Substitutions in a minibinder directed at a Pedobacter lipocalin-like protein

The target is a lipocalin-like domain-containing protein from Pedobacter.

Target sequence: MLKTRLNIFLTIFFLWTLSSCHPLGCSWDFGYTQLKVEPNESKLIGIYILSEKSKSYLKDHGLNPEICILKLNADKSFNLENVPSSISNDDLKGSDGTQNKYGTWSVSCDKSYDCMIELQGTCVVPLCEKDDRISIPITIGDGDECNGIVFEKR

Starting binder sequence: MREYENLIARRRFRLFGMKIEVFVYREDGYDAIEIIVKYRDRTYLADYYYNKETGELRRIPYSQAPISKRFVYFLIRLVL

Predicted complex (target, then binder):
């Protein structure tokens, strides 16, 4: 009796957690499909701008979304311009402003992680697409805080 | 990819359309936990340091997917 009641309670608690909290994903992150096969490099090279929800996120934090850009260059370098300082989660404490970051980018795809893109020194994040546009969702801080931005290729 | 040393638990299971894999590595004073959840067309990857004695989860500073900490604790209880 106690074992059966405990199993039922754990099942109900788990279902309650799912129904009242999202276990995976946040609204800024919905609708993107992760790539499973490395795309042609020409599809990746270019300028990326924030999704509409990401623009609202920056505005709510007093930042200018119109100048926030990611560039992926043919020489495998990247530029992040005017991105939230919190994007990298390195030791930049007390910084609520923006920063510029530079480095190299690379893509890896395998059965376990699917396609991920590394912005060296900044993050390793899913490589996605939506409506035939390459998209790079980036979680800011802890995942359950539902803070994040998406760069979409222009 | 992560190289695995001192792996003490590896579990793979399915819940509500999610394919979940949890790896636990014993570190000095903490367990390192890697969680991979495949759901629909996404892979959610999160890594934590877990203190078994205090129950504290500390984020490993690099990629974190948006995974609820309540869900992470639930998975830890199933594995450990």
């Amino acid at each position: 009796m106690l074992k059966t009641r405990l199993n039922i309670f754990l099942t109900i608690f788990f279902l309650w957690t799912l129904s009242s909290c999202h276990p995976l994903g946040c609204s800024w992150d919905f609708g993107y499909t992760q790539l499973k096969v490395e795309p042609n490099e020409s599809k990746l090279i270019g300028i990326y701008i924030l999704s509409e929800k990401s623009k609202s996120y920056l505005k709510d934090h007093g930042l200018n979304p119109e100048i926030c850009i990611l560039k992926l260059n043919a020489d495998k370098s990247f530029n992040l311009e005017n991105v939230p300082s919190s994007i990298s989660n390195d030791d930049l404490k007390g910084s609520d402003g923006t920063q510029n970051k530079y480095g190299t980018w690379s893509v890896s795809c395998d059965k376990s992680y699917d396609c991920m893109i590394e912005l060296q020194g900044t993050c390793v994040v899913p490589l996605c697409e939506k409506d035939d546009r390459i998209s790079i969702p980036i979680t800011i801080g802890d995942g359950d805080e539902c803070n994040g931005i998406v760069f979409e290729k222009r | 990819m992560r190289e695995y040393e001192n792996l003490i638990a590896r579990r793979r299971f399915r819940l509500f359309g999610m394919k979940i894999e949890v790896f636990v590595y014993r570190e000095d004073g903490y367990d390192a936990i890697e969680i991979i959840v495949k759901y629909r067309d996404r892979t959610y990857l999160a890594d934590y340091y877990y203190n078994k004695e205090t129950g504290e989860l500390r984020r490993i500073p690099y990629s974190q997917a948006p995974i609820s900490k309540r869900f992470v604790y639930f998975l830890i209880r199933l594995v450990l």

All structures and effects on binding described here are computed, and none has been tested experimentally.

The first candidate combines D41F and F74A and is predicted to bind about as well as the starting design. Like the loop aspartate it replaces, F41 lies against target T33 and hydrogen-bonds to target Q34 through the backbone, an interaction open to most residues. Helical A74 adds a contact with target W16. The starting design remains the reference, which is replaced only when a candidate improves on it.

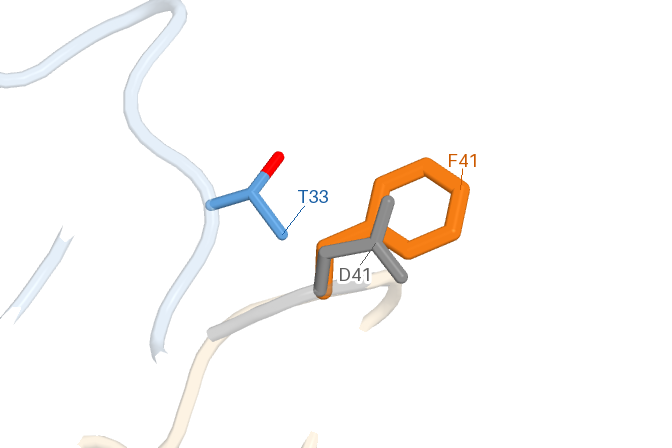
D41F beside target T33, with the old side chain gray, the new one orange and target residues blue. Here and below, any dashes link polar atoms that lie close in one sampled model; the text follows the consensus of the predictions, so the two can differ.

With F16L, the complex is expected to form about as readily as that of the reference. Either loop side chain rests on target F14, suggesting that this hydrophobic contact does not need a ring.

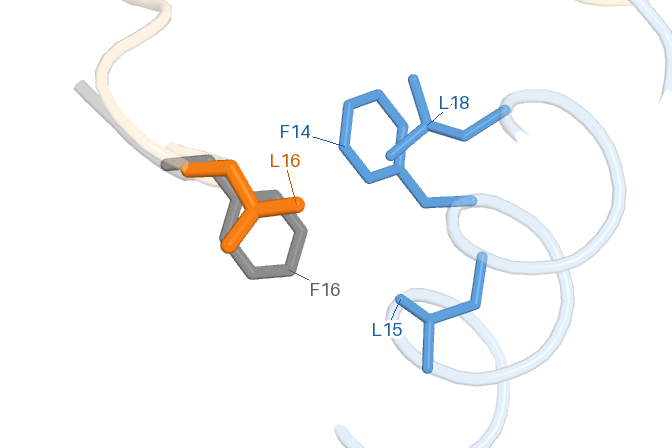
F16L with target F14, L15 and L18.

The binder bearing I36S and P61H is predicted to hold the target less well than the reference. In the third strand, I36 packs against target Y113, which the small, polar serine hardly reaches. Loop residue 61, previously just grazing target N89, gains a backbone hydrogen bond to it. Lost hydrophobic packing is a plausible cause, although neither substitution is isolated.

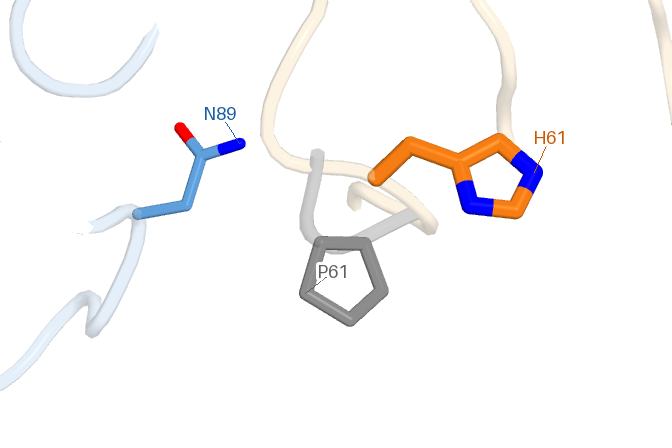
P61H beside target N89.

Relative to the reference, the T43E variant is predicted to be a much weaker binder, and no reliable complex emerges. In the fourth strand, T43 hydrogen-bonds to target D114, lies against target Y113 and bonds through its backbone to target Q34. Glutamate probably fits poorly because it is longer and brings a negative charge toward D114.

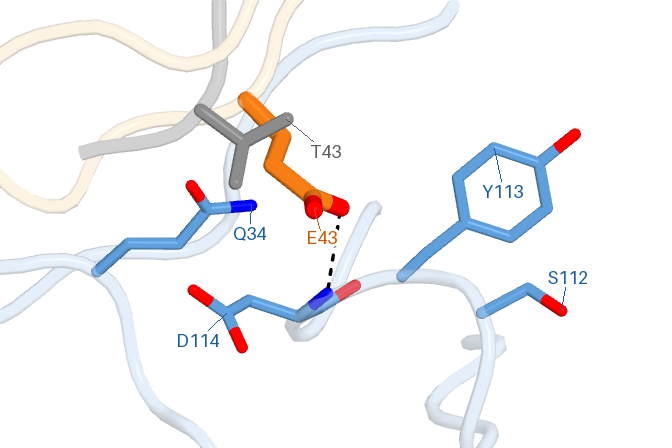
T43E with target Q34, S112, Y113 and D114.

Combining T43Q with F71N is predicted to weaken binding sharply, again leaving the binder's placement uncertain. Glutamine is neutral, so length may matter at position 43 as well as charge. However, F71N also removes a helical ring that rests on target P23, and either change could be responsible.

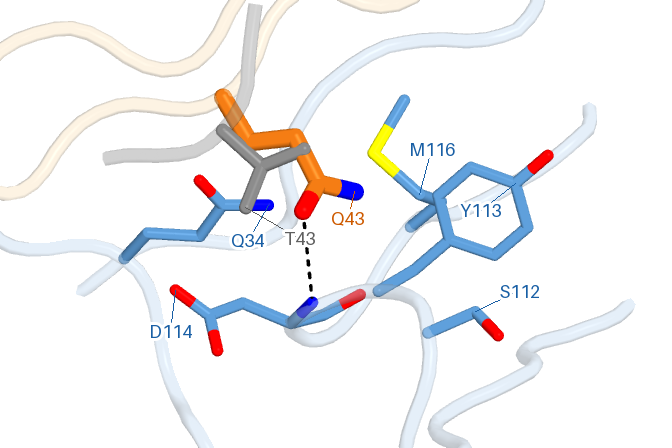
T43Q with target Q34, S112, Y113, D114 and M116.

If the binder carries D41E and R42P, the complex is expected to form far less readily, and no dependable arrangement is found. R42, in the fourth strand, forms a salt bridge and a hydrogen bond with target D29 and touches target Q34 and C128. Proline loses that charge and could distort the strand beside the backbone bond of residue 41. It is the likelier culprit, though D41E may contribute.

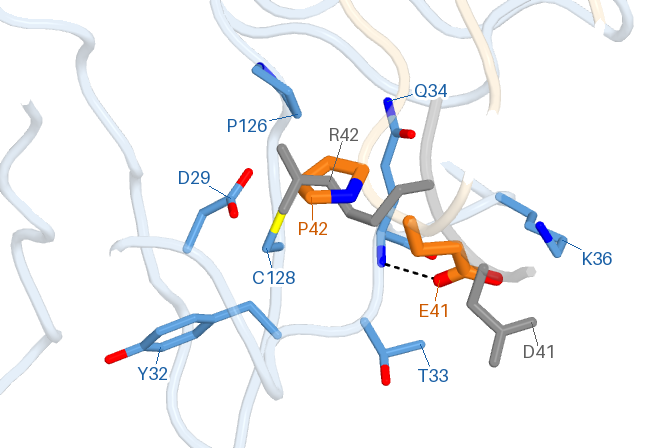
R42P and D41E with target D29, Y32, T33, Q34, K36, P126 and C128.

The binder bearing R59Y is predicted to hold the target better than the reference. In the fifth strand, arginine touches target G141 and hydrogen-bonds to its backbone, whereas tyrosine lies across both G141 and D142. Binder Y62 also gains a hydrogen bond to target E118, and binder F71 reaches target L24. A flat ring may suit the exposed backbone at this glycine. This candidate becomes the reference.

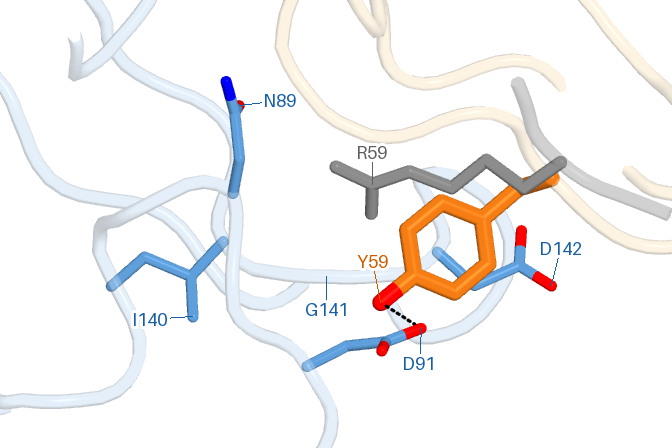
R59Y with target N89, D91, I140, G141 and D142.

Against the new reference, the V37Y variant is predicted to be a far weaker binder. V37, in the third strand, is among the hydrophobic residues surrounding target L24. Tyrosine makes no lasting target contact, and binder M18 and Y44 lose L24 too, suggesting that the bulky ring disrupts the pocket.

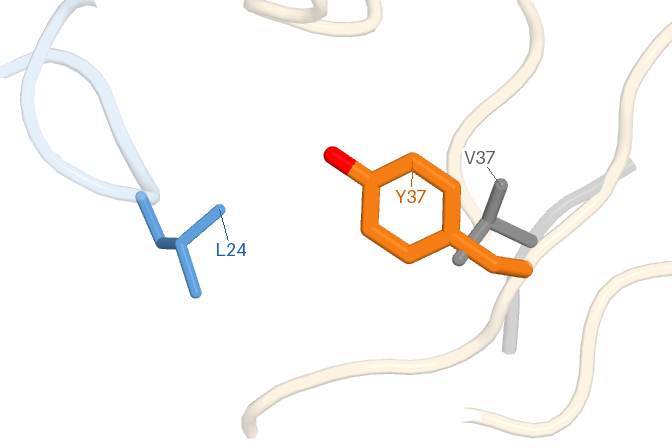
V37Y beside target L24.

Together, the loop substitutions P61A and A65L are predicted to weaken binding greatly. In this reference P61 rests on target N89, which alanine only brushes. Residue 65, formerly in marginal contact, gains a backbone hydrogen bond with target G143, but the binder shifts. Its M18 leaves target L24, and its E34 and I36 lose contacts with target Y113. Either lost loop rigidity or added bulk could explain the movement.

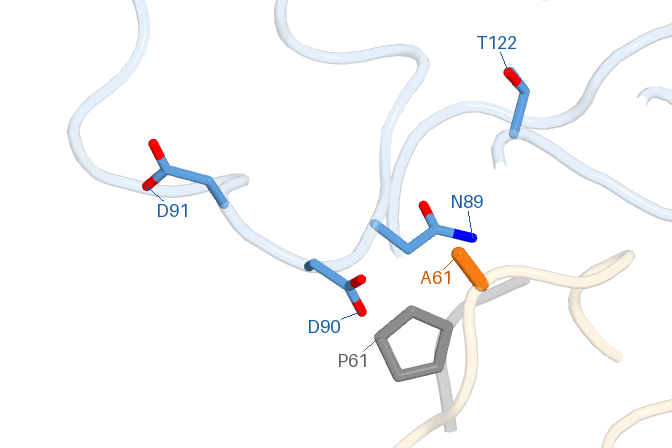
P61A with target N89, D90, D91 and T122.

With Y59Q and P61E, the complex is expected to form much less readily. Glutamine gives up the ring's packing on target G141 and D142. E61 still touches target N89 but places its charge near target D90, and binder Y62 loses hydrogen bonds to target E118 and G121. Both poorer packing and repulsion may contribute.

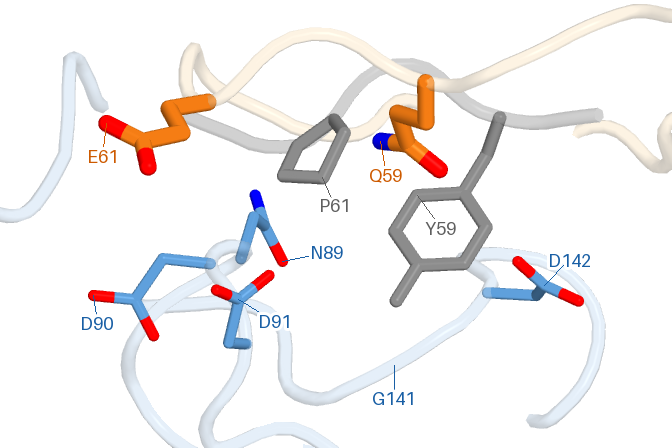
P61E and Y59Q with target N89, D90, D91, G141 and D142.

The binder bearing M1F and Q64L is predicted to hold the target less well than the reference. Terminal F1 retains methionine's contact with target Y113 but not with V124. In the loop, L64 keeps glutamine's contacts with target T139 and adds V125. Binder Y62, however, loses target G121 and T122, which may outweigh that gain. The effect cannot be assigned to either substitution alone.

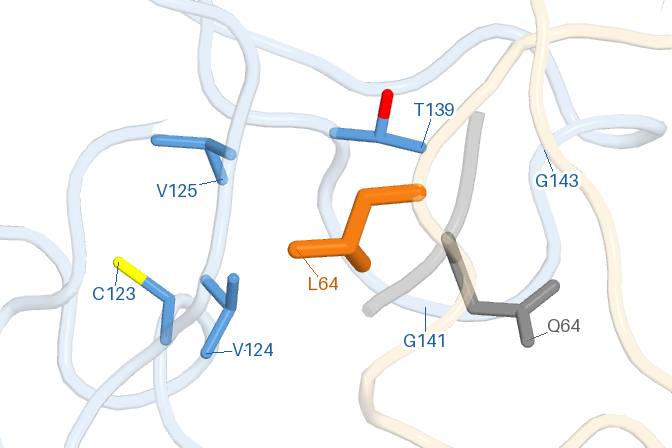
Q64L with target C123, V124, V125, T139, G141 and G143.

Relative to the reference, the F71K variant is predicted to be a much weaker binder. Phenylalanine covers target P23 and L24, whereas lysine hydrogen-bonds to target S20. The binder moves, and its V37 and Y44 also leave L24. A polar bond apparently cannot replace this hydrophobic cover, consistent with the earlier candidate containing F71N.

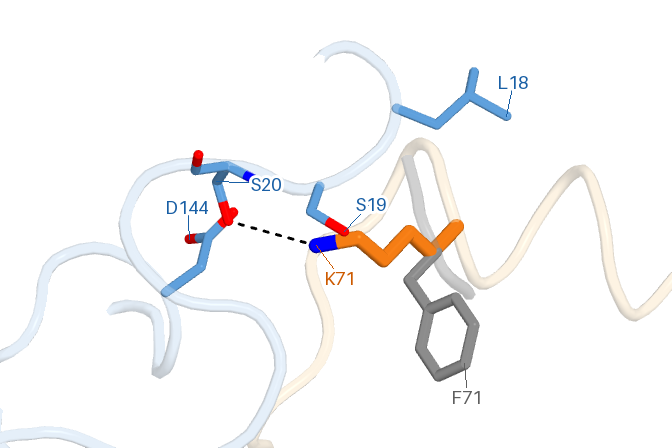
F71K with target L18, S19, S20 and D144, the old binder superimposed on the new pose.

Pairing M1L with K38M is predicted to strengthen binding. L1 keeps the contact with target Y113 but loses V124. In the third strand, M38 still packs on target S112 while surrendering lysine's salt bridge to target D114 and hydrogen bonds to the K111 and S112 backbone. Meanwhile, binder T43 gains a hydrogen bond to the Y113 backbone, binder L45 meets target M116, and binder Q64 bonds to the backbone of target G143. The neighboring fourth strand may settle more closely, but credit belongs to the pair, which is carried into the new reference.

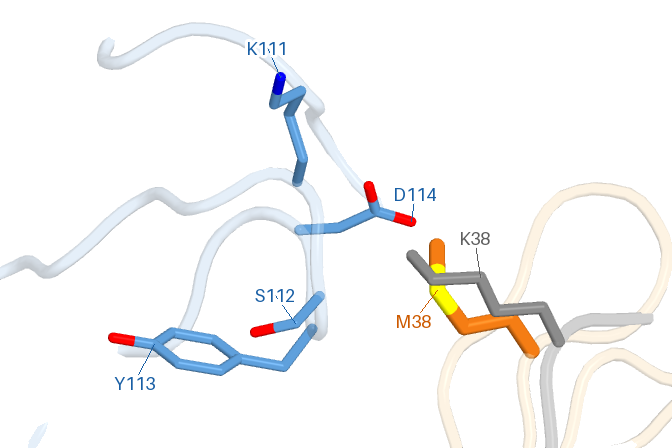
K38M with target K111, S112, Y113 and D114.

If this reference undergoes R42M, the complex is expected to form far less readily. Methionine packs against target Q34, P126 and C128 but loses the salt bridge and hydrogen bond to target D29. Unlike K38, this charged residue appears hard to spare, which also fits the candidate containing R42P.

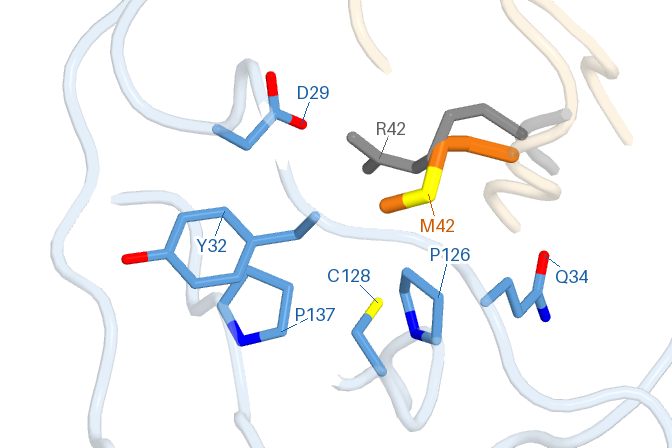
R42M with target D29, Y32, Q34, P126, C128 and P137.

The binder bearing Y39R and K69E is predicted to hold the target much less well than the reference. Residue 39, in the third strand, trades packing on target L24 for a hydrogen bond to the backbone of target H22. Helical K69 pairs with target D142 and contacts D144, whereas glutamate, probably repelled by these acids, makes no persistent contact. The binder shifts, and its M18 and V37 leave L24. Either substitution could account for the loss.

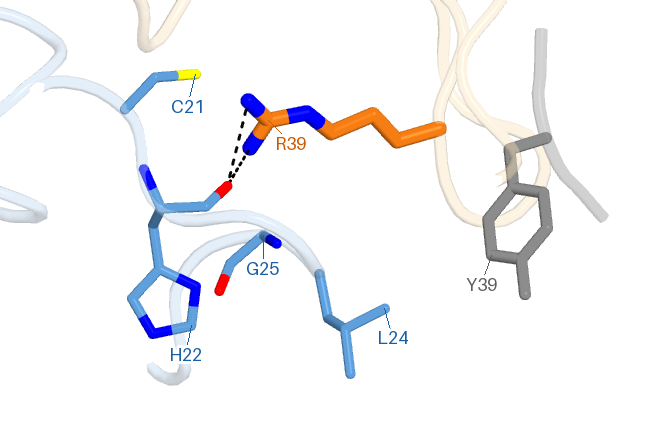
Y39R with target C21, H22, L24 and G25.

Compared with the reference, the R70Q variant is predicted to be a far weaker binder. Helical R70 lies against target W16 and C21. Glutamine keeps W16 but exchanges C21 for a hydrogen bond to target S20, and the binder shifts, pulling its M18 and V37 from target L24. Arginine's reach or its attraction to the tryptophan ring may help position the helix, though the contacts do not fully explain so large an effect.

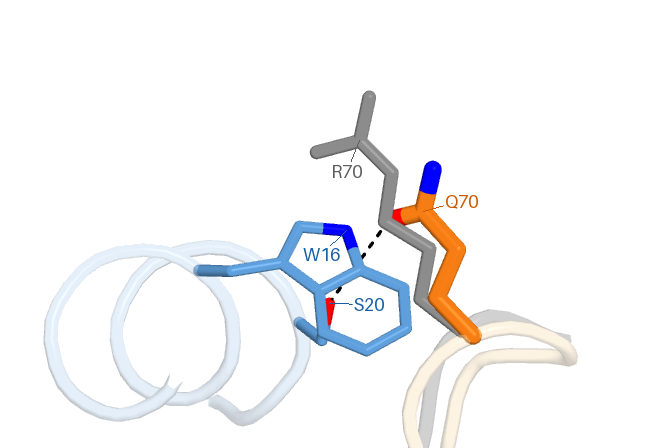
R70Q with target W16 and S20, the old binder superimposed on the new pose.

The best design overall carries M1L, K38M and R59Y. It is predicted to bind far better than the starting design, with a confidently modeled interface.

Final binder sequence: LREYENLIARRRFRLFGMKIEVFVYREDGYDAIEIIVMYRDRTYLADYYYNKETGELRYIPYSQAPISKRFVYFLIRLVL

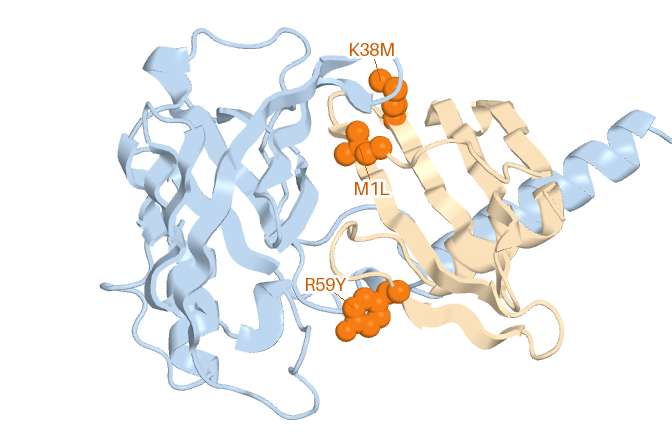
The final complex, with the target pale blue, the binder pale orange and side chains that differ from the start as orange spheres.

The predictions favor a hydrophobic enclosure of target L24 by binder M18, V37, Y39, Y44, I67 and F71, with a compact side chain at 37 and a ring at 71 that also covers target P23. Around target S112, Y113 and D114, they favor threonine at binder position 43 and, less certainly, nonpolar residues at 1, 36 and 38. They also favor binder R42 against target D29, binder R70 against target W16 and C21, and a tyrosine at 59 over target G141 and D142. Retaining binder P61, Y62 and K69 is supported more indirectly, while positions 16, 41 and 74 appear more tolerant. The changes they disfavor are added bulk at 37, longer side chains at 43, polar replacements around target L24, and acidic residues facing target D90, D114 or D142.